Biochemist: The target is an NAD(P)H nitroreductase from Bacillales: MAIQTTIQERRTVRELETTSIPRETLYKLLEIASYAPFHSKQEPWHVTIIEDPNEKQHFLEQVLVSYQRTGVTSNYTEEQHEKLRQSYTSYYHDTPLHLLVTTDREDTEKKQLESVGATSAFIQNLQLSAWEEEIGVVWRTNPYIFDEEFGRAMGVPEDQKMIGSLHLGYPKRVPKKKERKSVESWTQTLNQVLGIE

The starting nanobody, numbered sequentially along its chain, is: QVQLVESGGGLVQAGGSLRLSCAASGSIFDDYLTGWYRQAPGKQRELVAAIFPEDIIDYADSVKGRFTLSRDNAKNTVYLQMNSLKPEDTAVYYCNVTLDTDYWGQGTQVTVSS

Modelled complex:
């Protein structure tokens, strides 16, 4: 099986079965993902596993508190808040595995770009490896990812920054392929950009 | 400022289908509540279907299995596919986006005859 086929066929999967992912399978996928390249002295990525019902409940509660803090839900009616809590409780608990992925916080734009880039490569490796195990992933960067108080409540050290939350499970449904623009629509030579020739 | 324009309402016989559209003048952010409400004469406005942040969709019990909410971000449009329509579904249907305040469309009439 060619790597190119896996890259082209992988889909973001939001509709997941409740079936647990074996811990040994997860650790295998994380090990494979750790072969992402990085410029720092050591791997900049960090992973928090959220799997037990109490862990999922804490995660859910902090997401909802963060949405209120960041304004996402501040204008909801009481009924909308009730429906939000009901729907999110089902989704977060029915999802078999969540990961919170962070990277080292850096003090220069260059180092931070490199740290974020490396951690994003790690996440993409994880998504591809998971797909080969028939495990679907959605990578979220919703507002709670940028909320430092959410980070503290999830135990993220101050020397790390959150990159995303991942929801993993076996797919209930695989989404249809989205078309990609032609390569020519986003690729130019430098001469083309500069108007030379 | 967000402006919302509903379309797709009309008269249909019971058992029929309609597809409502809600076009937004600005981008509909996937971190905000978007959805459909309806108001029948003499009744309070009620939620029909909503898409919450993270693409989690909630349906009113009375429409589950018959109505489908979807979103096309490329067109800045939210759709409500209404199948197996009943006379009880007769109402003005409003599109809503909840951001810093609620934004509402003008409404579109759906009438289901027996």
């Amino acid at each position: 099986m060619a790597i190119q086929t896996t890259i082209q066929e992988r889909r973001t999967v939001r509709e997941l079965e409740t079936t647990s992912i074996p811990r040994e399978t997860l650790y295998k996928l994380l090990e494979i993902a750790s072969y992402a390249p990085f410029h720092s002295k050591q791997e900049p990525w960090h992973v928090t596993i959220i799997e037990d019902p109490n862990e999922k409940q804490h995660f859910l509660e902090q997401v909802l508190v963060s949405y209120q803090r960041t304004g996402v839900t501040s204008n909801y009616t009481e009924e909308q808040h009730e429906k939000l809590r009901q729907s999110y409780t089902s989704y977060y608990h029915d999802t078999p595995l969540h990961l919170l992925v962070t990277t080292d916080r850096e003090d220069t734009e260059k180092k931070q770009l490199e740290s974020v880039g490396a951690t994003s490569a790690f996440i993409q490796n994880l998504q591809l490896s998971a797909w080969e195990e028939e495990i679907g992933v959605v990578w979220r960067t919703n507002p709670y990812i940028f909320d430092e108080e959410f980070g503290r409540a999830m135990g993220v050290p101050e020397d790390q920054k959150m990159i995303g939350s991942l929801h993993l499970g076996y797919p209930k449904r695989v989404p249809k392929k989205k078309e990609r623009k032609s390569v020519e629509s986003w690729t130019q030579t430098l001469n083309q950009v500069l108007g030379i020739e | 400022q967000v402006q919302l324009v509903e379309s797709g309402g009309g008269l249909v016989q019971a058992g029929g289908s309609l597809r409502l559209s809600c076009a937004a003048s600005g981008s509909i952010f996937d971190d905000y509540l978007t959805g459909w409400y309806r108001q029948a004469p003499g009744k309070q406005r009620e939620l029909v279907a909503a898409i919450f942040p993270e693409d989690i969709i909630d349906y009113a019990d009375s429409v589950k299995g018959r109505f489908t909410l979807s979103r096309d971000n490329a067109k800045n449009t939210v759709y409500l596919q209404m199948n197996s329509l009943k006379p009880e579904d007769t109402a003005v249907y409003y599109c809503n986006v909840t951001l810093d305040t609620d934004y509402w469309g003008q409404g579109t009439q759906v009438t289901v005859s027996s």

Structural biologist: Every complex here is modeled, and every binding outcome is a prediction drawn from those models, not a measurement.

Biochemist: True or false: the candidate with F52L and P53G, both in CDR2, is predicted to bind less tightly than the starting design, our incumbent.

Structural biologist: True, far less tightly. The binder's F52 nestles against target Y76, K83, L84 and Y88, while P53 touches target Y67 and hydrogen-bonds to Y88 through its backbone. The candidate has no reliable pose. A smaller side chain beside a flexible glycine may leave the loop poorly anchored.

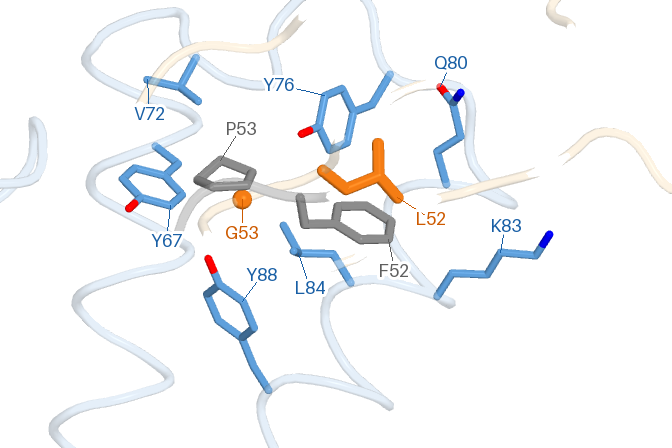
F52L and P53G near target Y67, Y76, L84 and Y88, with old side chains gray, new ones orange and target residues blue. These views use one predicted model apiece and draw its polar contacts as dashes; the text goes by what most predictions agree on, which may be fewer bonds.

Biochemist: Is predicted binding preserved, improved or reduced following Y59F in CDR2?

Structural biologist: Preserved. The tyrosine only grazes target K83, and phenylalanine makes no lasting contact, so the hydroxyl seems dispensable. The incumbent stays.

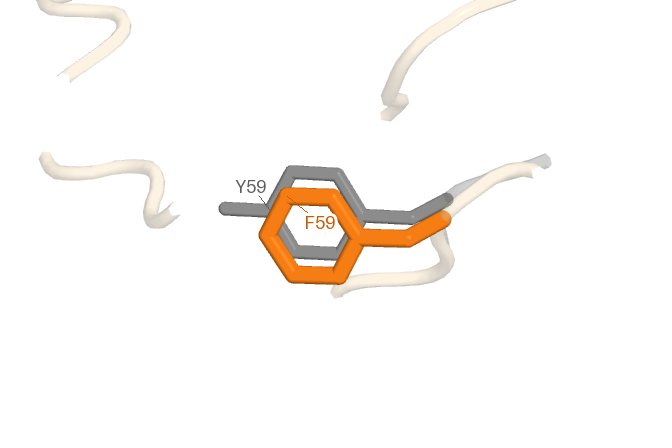
Y59F, with no target residue close enough to draw.

Biochemist: Does the candidate with D31E, P53E and Y59K hold on more tightly?

Structural biologist: Seemingly not; its predicted grip is far looser. In CDR1, the binder's D31 hydrogen-bonds to target N142 and rests against P143. Lengthening it, replacing the rigid proline and adding a charge at position 59 leaves no dependable pose, and I cannot apportion the blame.

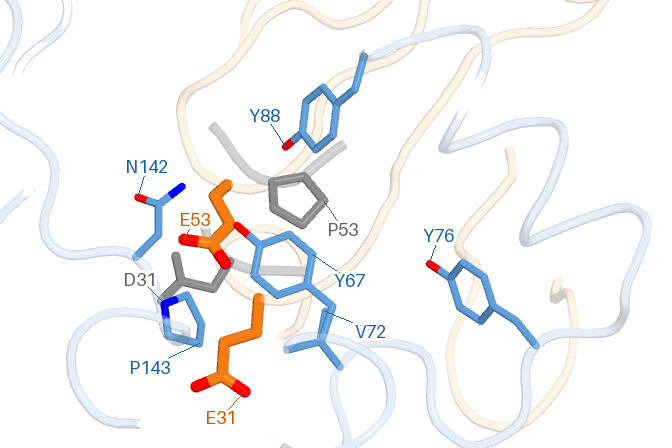
P53E and D31E near target Y67, Y88, N142 and P143.

Biochemist: True or false: I56L in CDR2 weakens predicted binding.

Structural biologist: True. The isoleucine lies against target S87, Y88 and Y91, whereas the leucine candidate cannot be placed with confidence. The two are equally large and similarly hydrophobic, so the position of the branch probably matters.

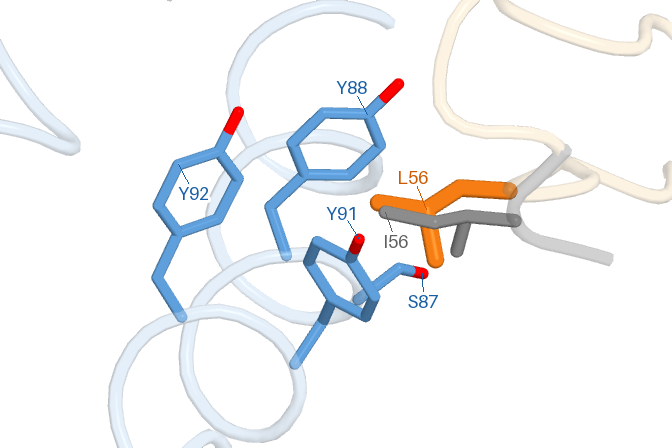
I56L near target S87, Y88 and Y91.

Biochemist: What happens to predicted binding with P53T and D55Y?

Structural biologist: It is greatly reduced, and the pose is uncertain. The binder's D55 forms a salt bridge with target R14, which neutral tyrosine cannot reproduce. Losing the proline may also loosen CDR2, and the two effects are inseparable here.

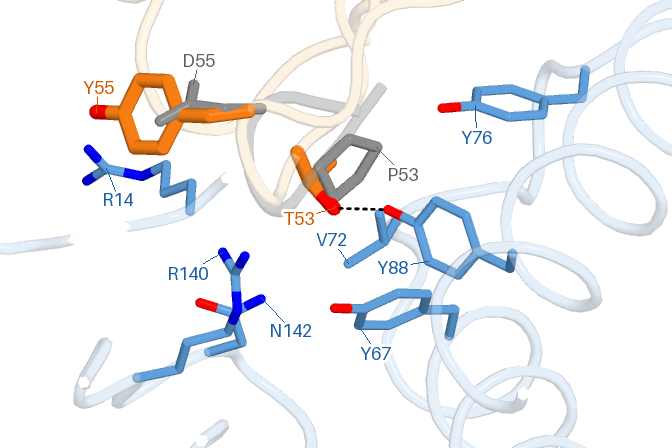
P53T and D55Y near target R14, Y67 and Y88.

Biochemist: Does D100E in CDR3 give a tighter hold?

Structural biologist: Seemingly not; the predicted grip stays similar. Both residues hydrogen-bond to target N75 through their backbone, which should care little about side-chain length. Elsewhere, the binder's D55 stops packing against target R14. The change is not kept.

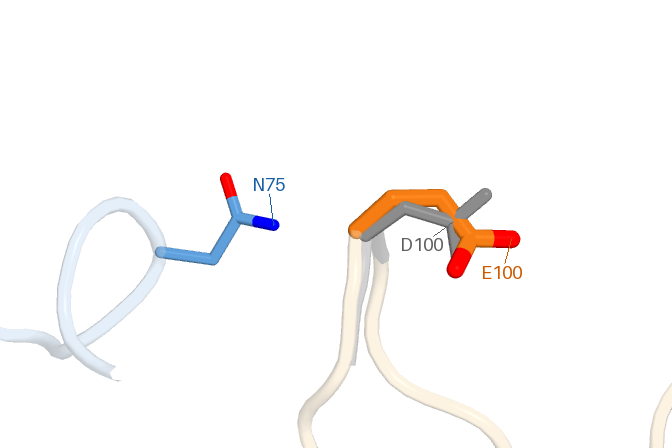
D100E beside target N75.

Biochemist: True or false: F52D, E54Y and T98E together lower predicted affinity.

Structural biologist: True, sharply, with no trustworthy pose. The binder's E54 forms a salt bridge and a backbone hydrogen bond with target R140, plus hydrogen bonds to Y67 and Y92. Tyrosine removes its charge. Meanwhile, acids replace the F52 ring and T98, which sits against target N75 and Y76 in CDR3's part of the interface. Any of these could hurt.

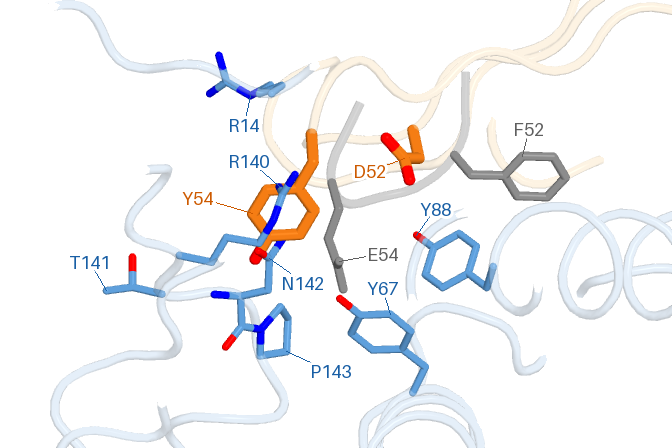
E54Y and F52D near target Y67, Y88 and R140, with the variant laid onto the earlier design's pose.

Biochemist: Is predicted binding preserved, improved or reduced with E54K alone?

Structural biologist: Reduced, and the placement is unreliable. Lysine would bring a positive charge toward target R140 and cannot accept hydrogen bonds from the target tyrosines as glutamate does. That suggests this site favors an acid.

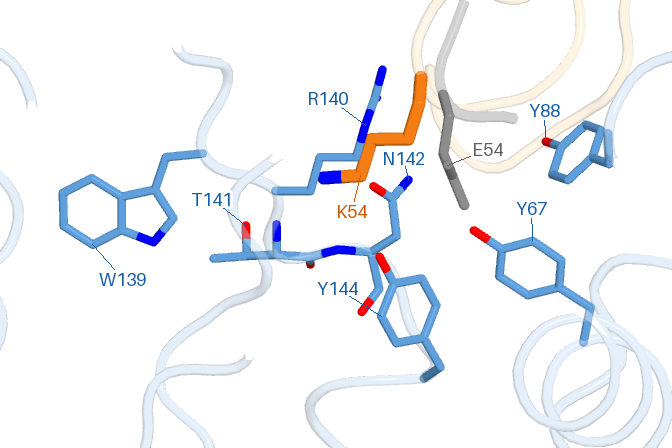
E54K near target Y67, Y88 and R140, with the variant laid onto the earlier design's pose.

Biochemist: Does the L33Y candidate, changed in CDR1, hold on more tightly?

Structural biologist: Seemingly yes, by a large predicted margin, and it becomes the incumbent. Tyrosine meets the same target residues as leucine, Y76 and Q80, but its broad ring may cover them better. The binder's T98 now hydrogen-bonds to target Q80 in place of framework Y37. Binder P53 gains contact with target V72, and E54 packs against Y67 instead of N142, while D55 loses its packing against R14.

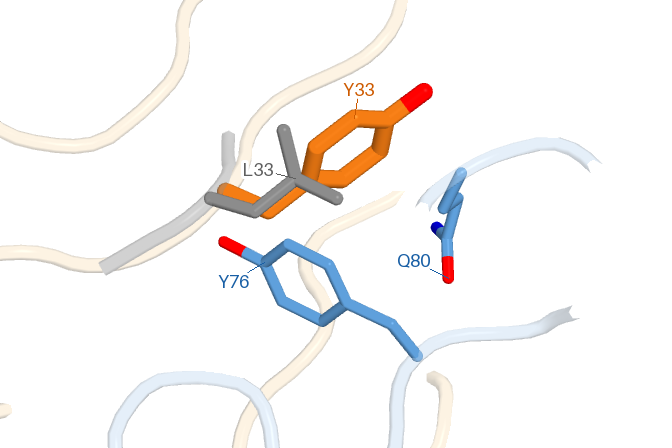
L33Y beside target Y76 and Q80.

Biochemist: True or false: adding F52N and I56Y weakens predicted binding.

Structural biologist: True, severely, and no convincing pose emerges. The binder's F52 and I56 both lean on target Y88. Asparagine offers little hydrophobic surface, and tyrosine may be too bulky where even leucine fares poorly.

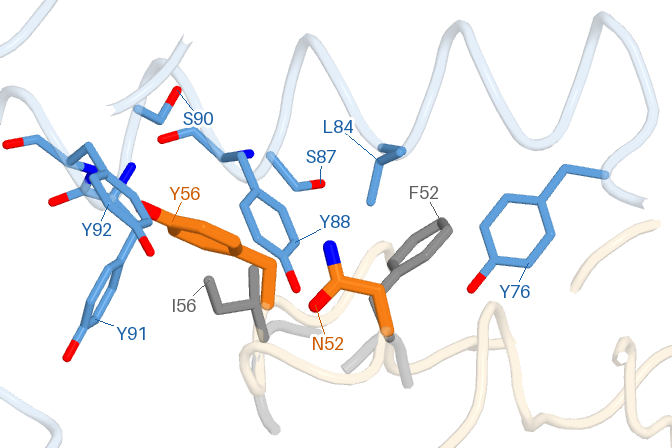
F52N and I56Y near target L84, Y88 and Y91, with the variant laid onto the earlier design's pose.

Biochemist: How does predicted binding respond to D31T with F52L?

Structural biologist: It is reduced. Threonine gives up the aspartate's contacts with target N142 and P143. Leucine retains L84 but loses the ring's other target partners, Y76, K83 and Y88. New contacts, from binder Y32 to target V72 and Y76 and from binder P53 to target L84, apparently do not compensate.

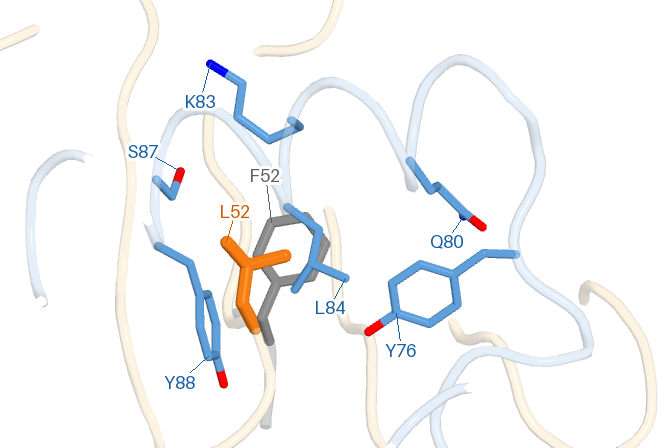
F52L near target Y76, K83, L84 and Y88.

Biochemist: Do E54Y, I57S and T98A make for a tighter hold?

Structural biologist: Seemingly not; the predicted grip loosens greatly and the pose is doubtful. The binder's I57 only brushes target S87, so the likelier costs are the lost charge at position 54 and an alanine unable to supply T98's hydrogen bond to target Q80. None is isolated here.

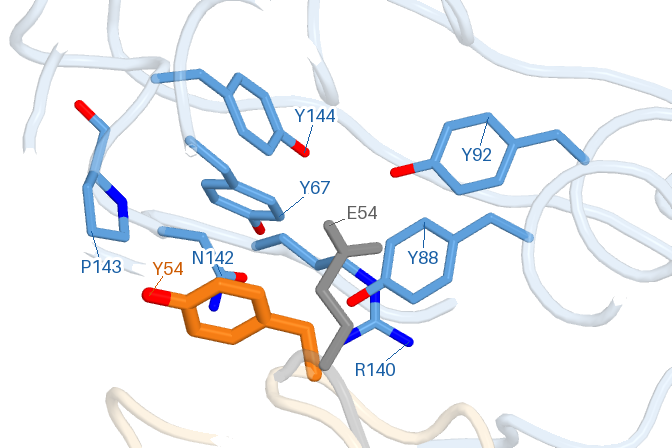
E54Y near target Y67, Y92 and R140, with the variant laid onto the earlier design's pose.

Biochemist: True or false: Y33L with T98I is predicted to bind less tightly than the incumbent.

Structural biologist: True, far less tightly. The pose shifts: both new side chains touch target V72 and lose Q80, and binder D31 leaves target N142 and P143. Undoing the helpful tyrosine probably contributes, so isoleucine cannot be judged separately.

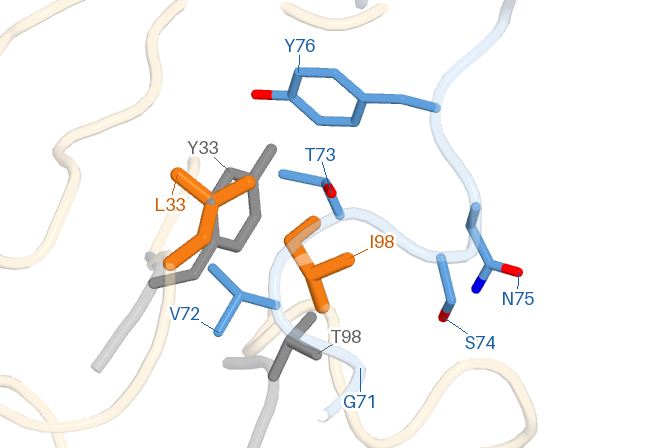
T98I and Y33L near target V72, N75 and Y76, with the old binder laid onto the new pose.

Biochemist: Is predicted binding preserved, improved or reduced following D58S in CDR2 and L99D in CDR3?

Structural biologist: Greatly reduced. Serine gains a hydrogen bond to target S87, where aspartate only skims K83 and S87, and position 99 keeps its backbone bond to target N75. Binder D31 loses target P143, and E54 trades packing on Y67 for N142. These contacts hardly explain the drop, though removing an acid near target K83 may matter.

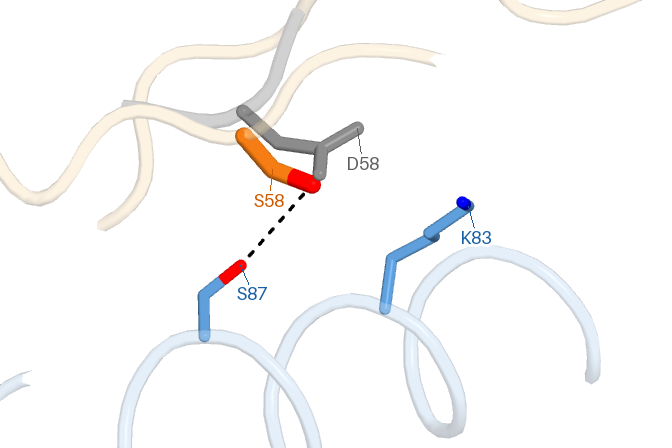
D58S near target K83 and S87.

Biochemist: Does the candidate with T98V, L99A and T101S, all in CDR3, hold on more tightly?

Structural biologist: Seemingly yes, in the prediction, and it becomes the incumbent. Valine keeps threonine's shape and its packing against target N75 and Y76. It cannot hydrogen-bond to target Q80, but binder Y37 resumes that role. Alanine retains the backbone bond to target N75, which position 101 still just grazes. No single change can take the credit.

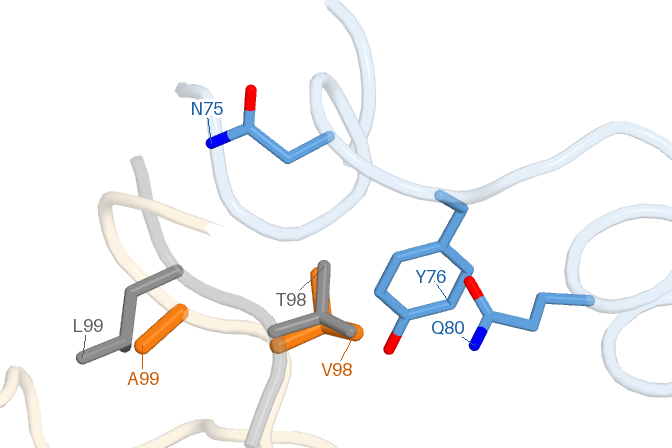
T98V and L99A near target N75, Y76 and Q80.

Biochemist: True or false: D100E with D102S, also in CDR3, lowers predicted affinity.

Structural biologist: False; it rises, and both changes carry forward. Position 100 keeps its backbone bond to target N75, position 102 has no persistent contact either way, and binder D31 gains target V72. That explains little. D100E alone is neutral in the starting design, hinting at a role for D102S, but the surrounding loop now differs too.

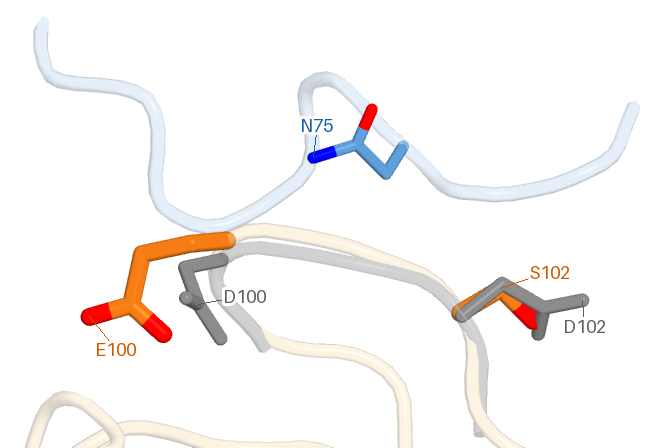
D100E and D102S, with target N75.

Biochemist: And is predicted binding preserved, improved or reduced with D58F and S101T?

Structural biologist: Reduced. In this incumbent, binder D58 forms a salt bridge with target K83. Phenylalanine instead packs against target Y76, Q80 and K83, while threonine makes no regular contact. The pose moves, with binder D30 and D31 pairing with target R14 and R140, respectively, and D31 leaving V72 and N142. The new arrangement seems a poor exchange.

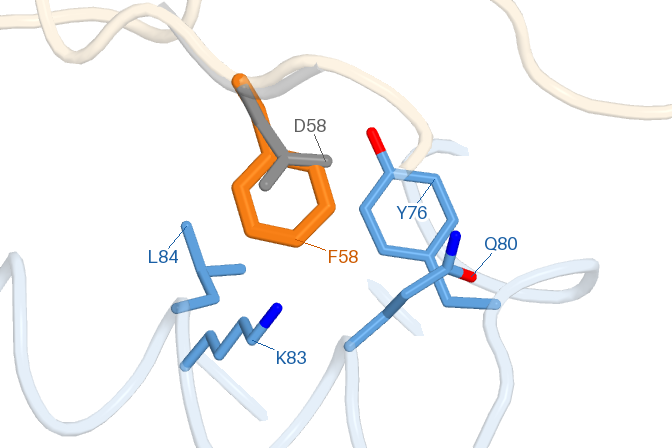
D58F near target Y76, Q80 and K83, with the old binder laid onto the new pose.

Biochemist: Do D31R, V98N and A99S tighten the hold?

Structural biologist: Seemingly not; the predicted grip is far weaker. Arginine loses the hydrogen bond to target N142 and scarcely meets V72 and P143. Asparagine adds hydrogen bonds to target Q80 and the N75 backbone, and serine keeps its own backbone bond to N75. Extra hydrogen bonds need not pay, since polar groups must shed water to form them, though the charge reversal could equally be responsible.

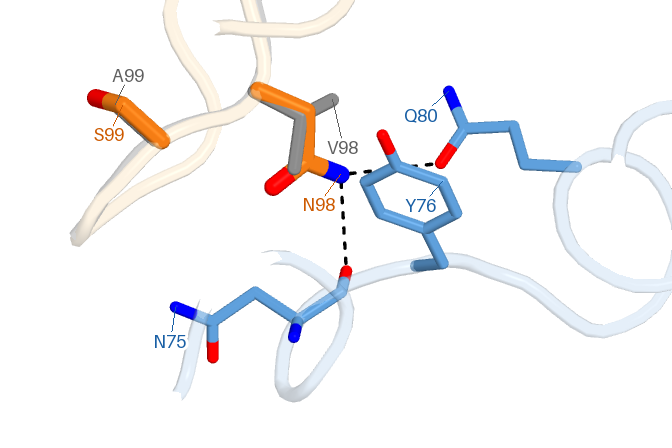
V98N and A99S near target N75, Y76 and Q80.

Biochemist: Which design is best overall?

Structural biologist: The incumbent, carrying L33Y, T98V, L99A, D100E, T101S and D102S. It has a confidently modeled interface and far better predicted binding than the start: QVQLVESGGGLVQAGGSLRLSCAASGSIFDDYYTGWYRQAPGKQRELVAAIFPEDIIDYADSVKGRFTLSRDNAKNTVYLQMNSLKPEDTAVYYCNVVAESSYWGQGTQVTVSS

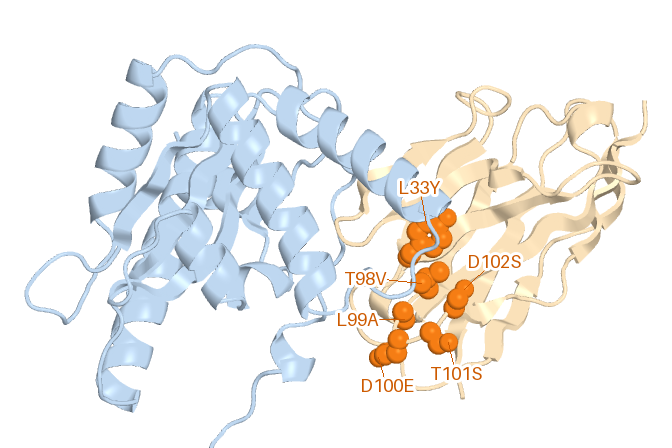
The final complex, with the target pale blue, the binder pale orange and side chains that differ from the start as orange spheres.

Biochemist: So what does this target want from a binder?

Structural biologist: The predictions favor tyrosine at binder position 33 against target Y76 and Q80, glutamate at 54 facing target R140, Y67 and Y92, and isoleucine at 56 against target Y88 and Y91. Single changes support all three.

Combined changes argue, less directly, for keeping the binder's F52 ring among target Y76, L84 and Y88, the rigid P53, D31 beside target N142, and D58 near target K83. In CDR3, the predictions favor compact valine at 98, with positions 99 and 100 holding target N75 through their backbone.

They disfavor reversing the charge at binder position 54 or reshaping the side chain at 56. Candidates that replace the ring at 52, the proline at 53 or the acids at 31 and 58 also fare worse, even when new contacts appear.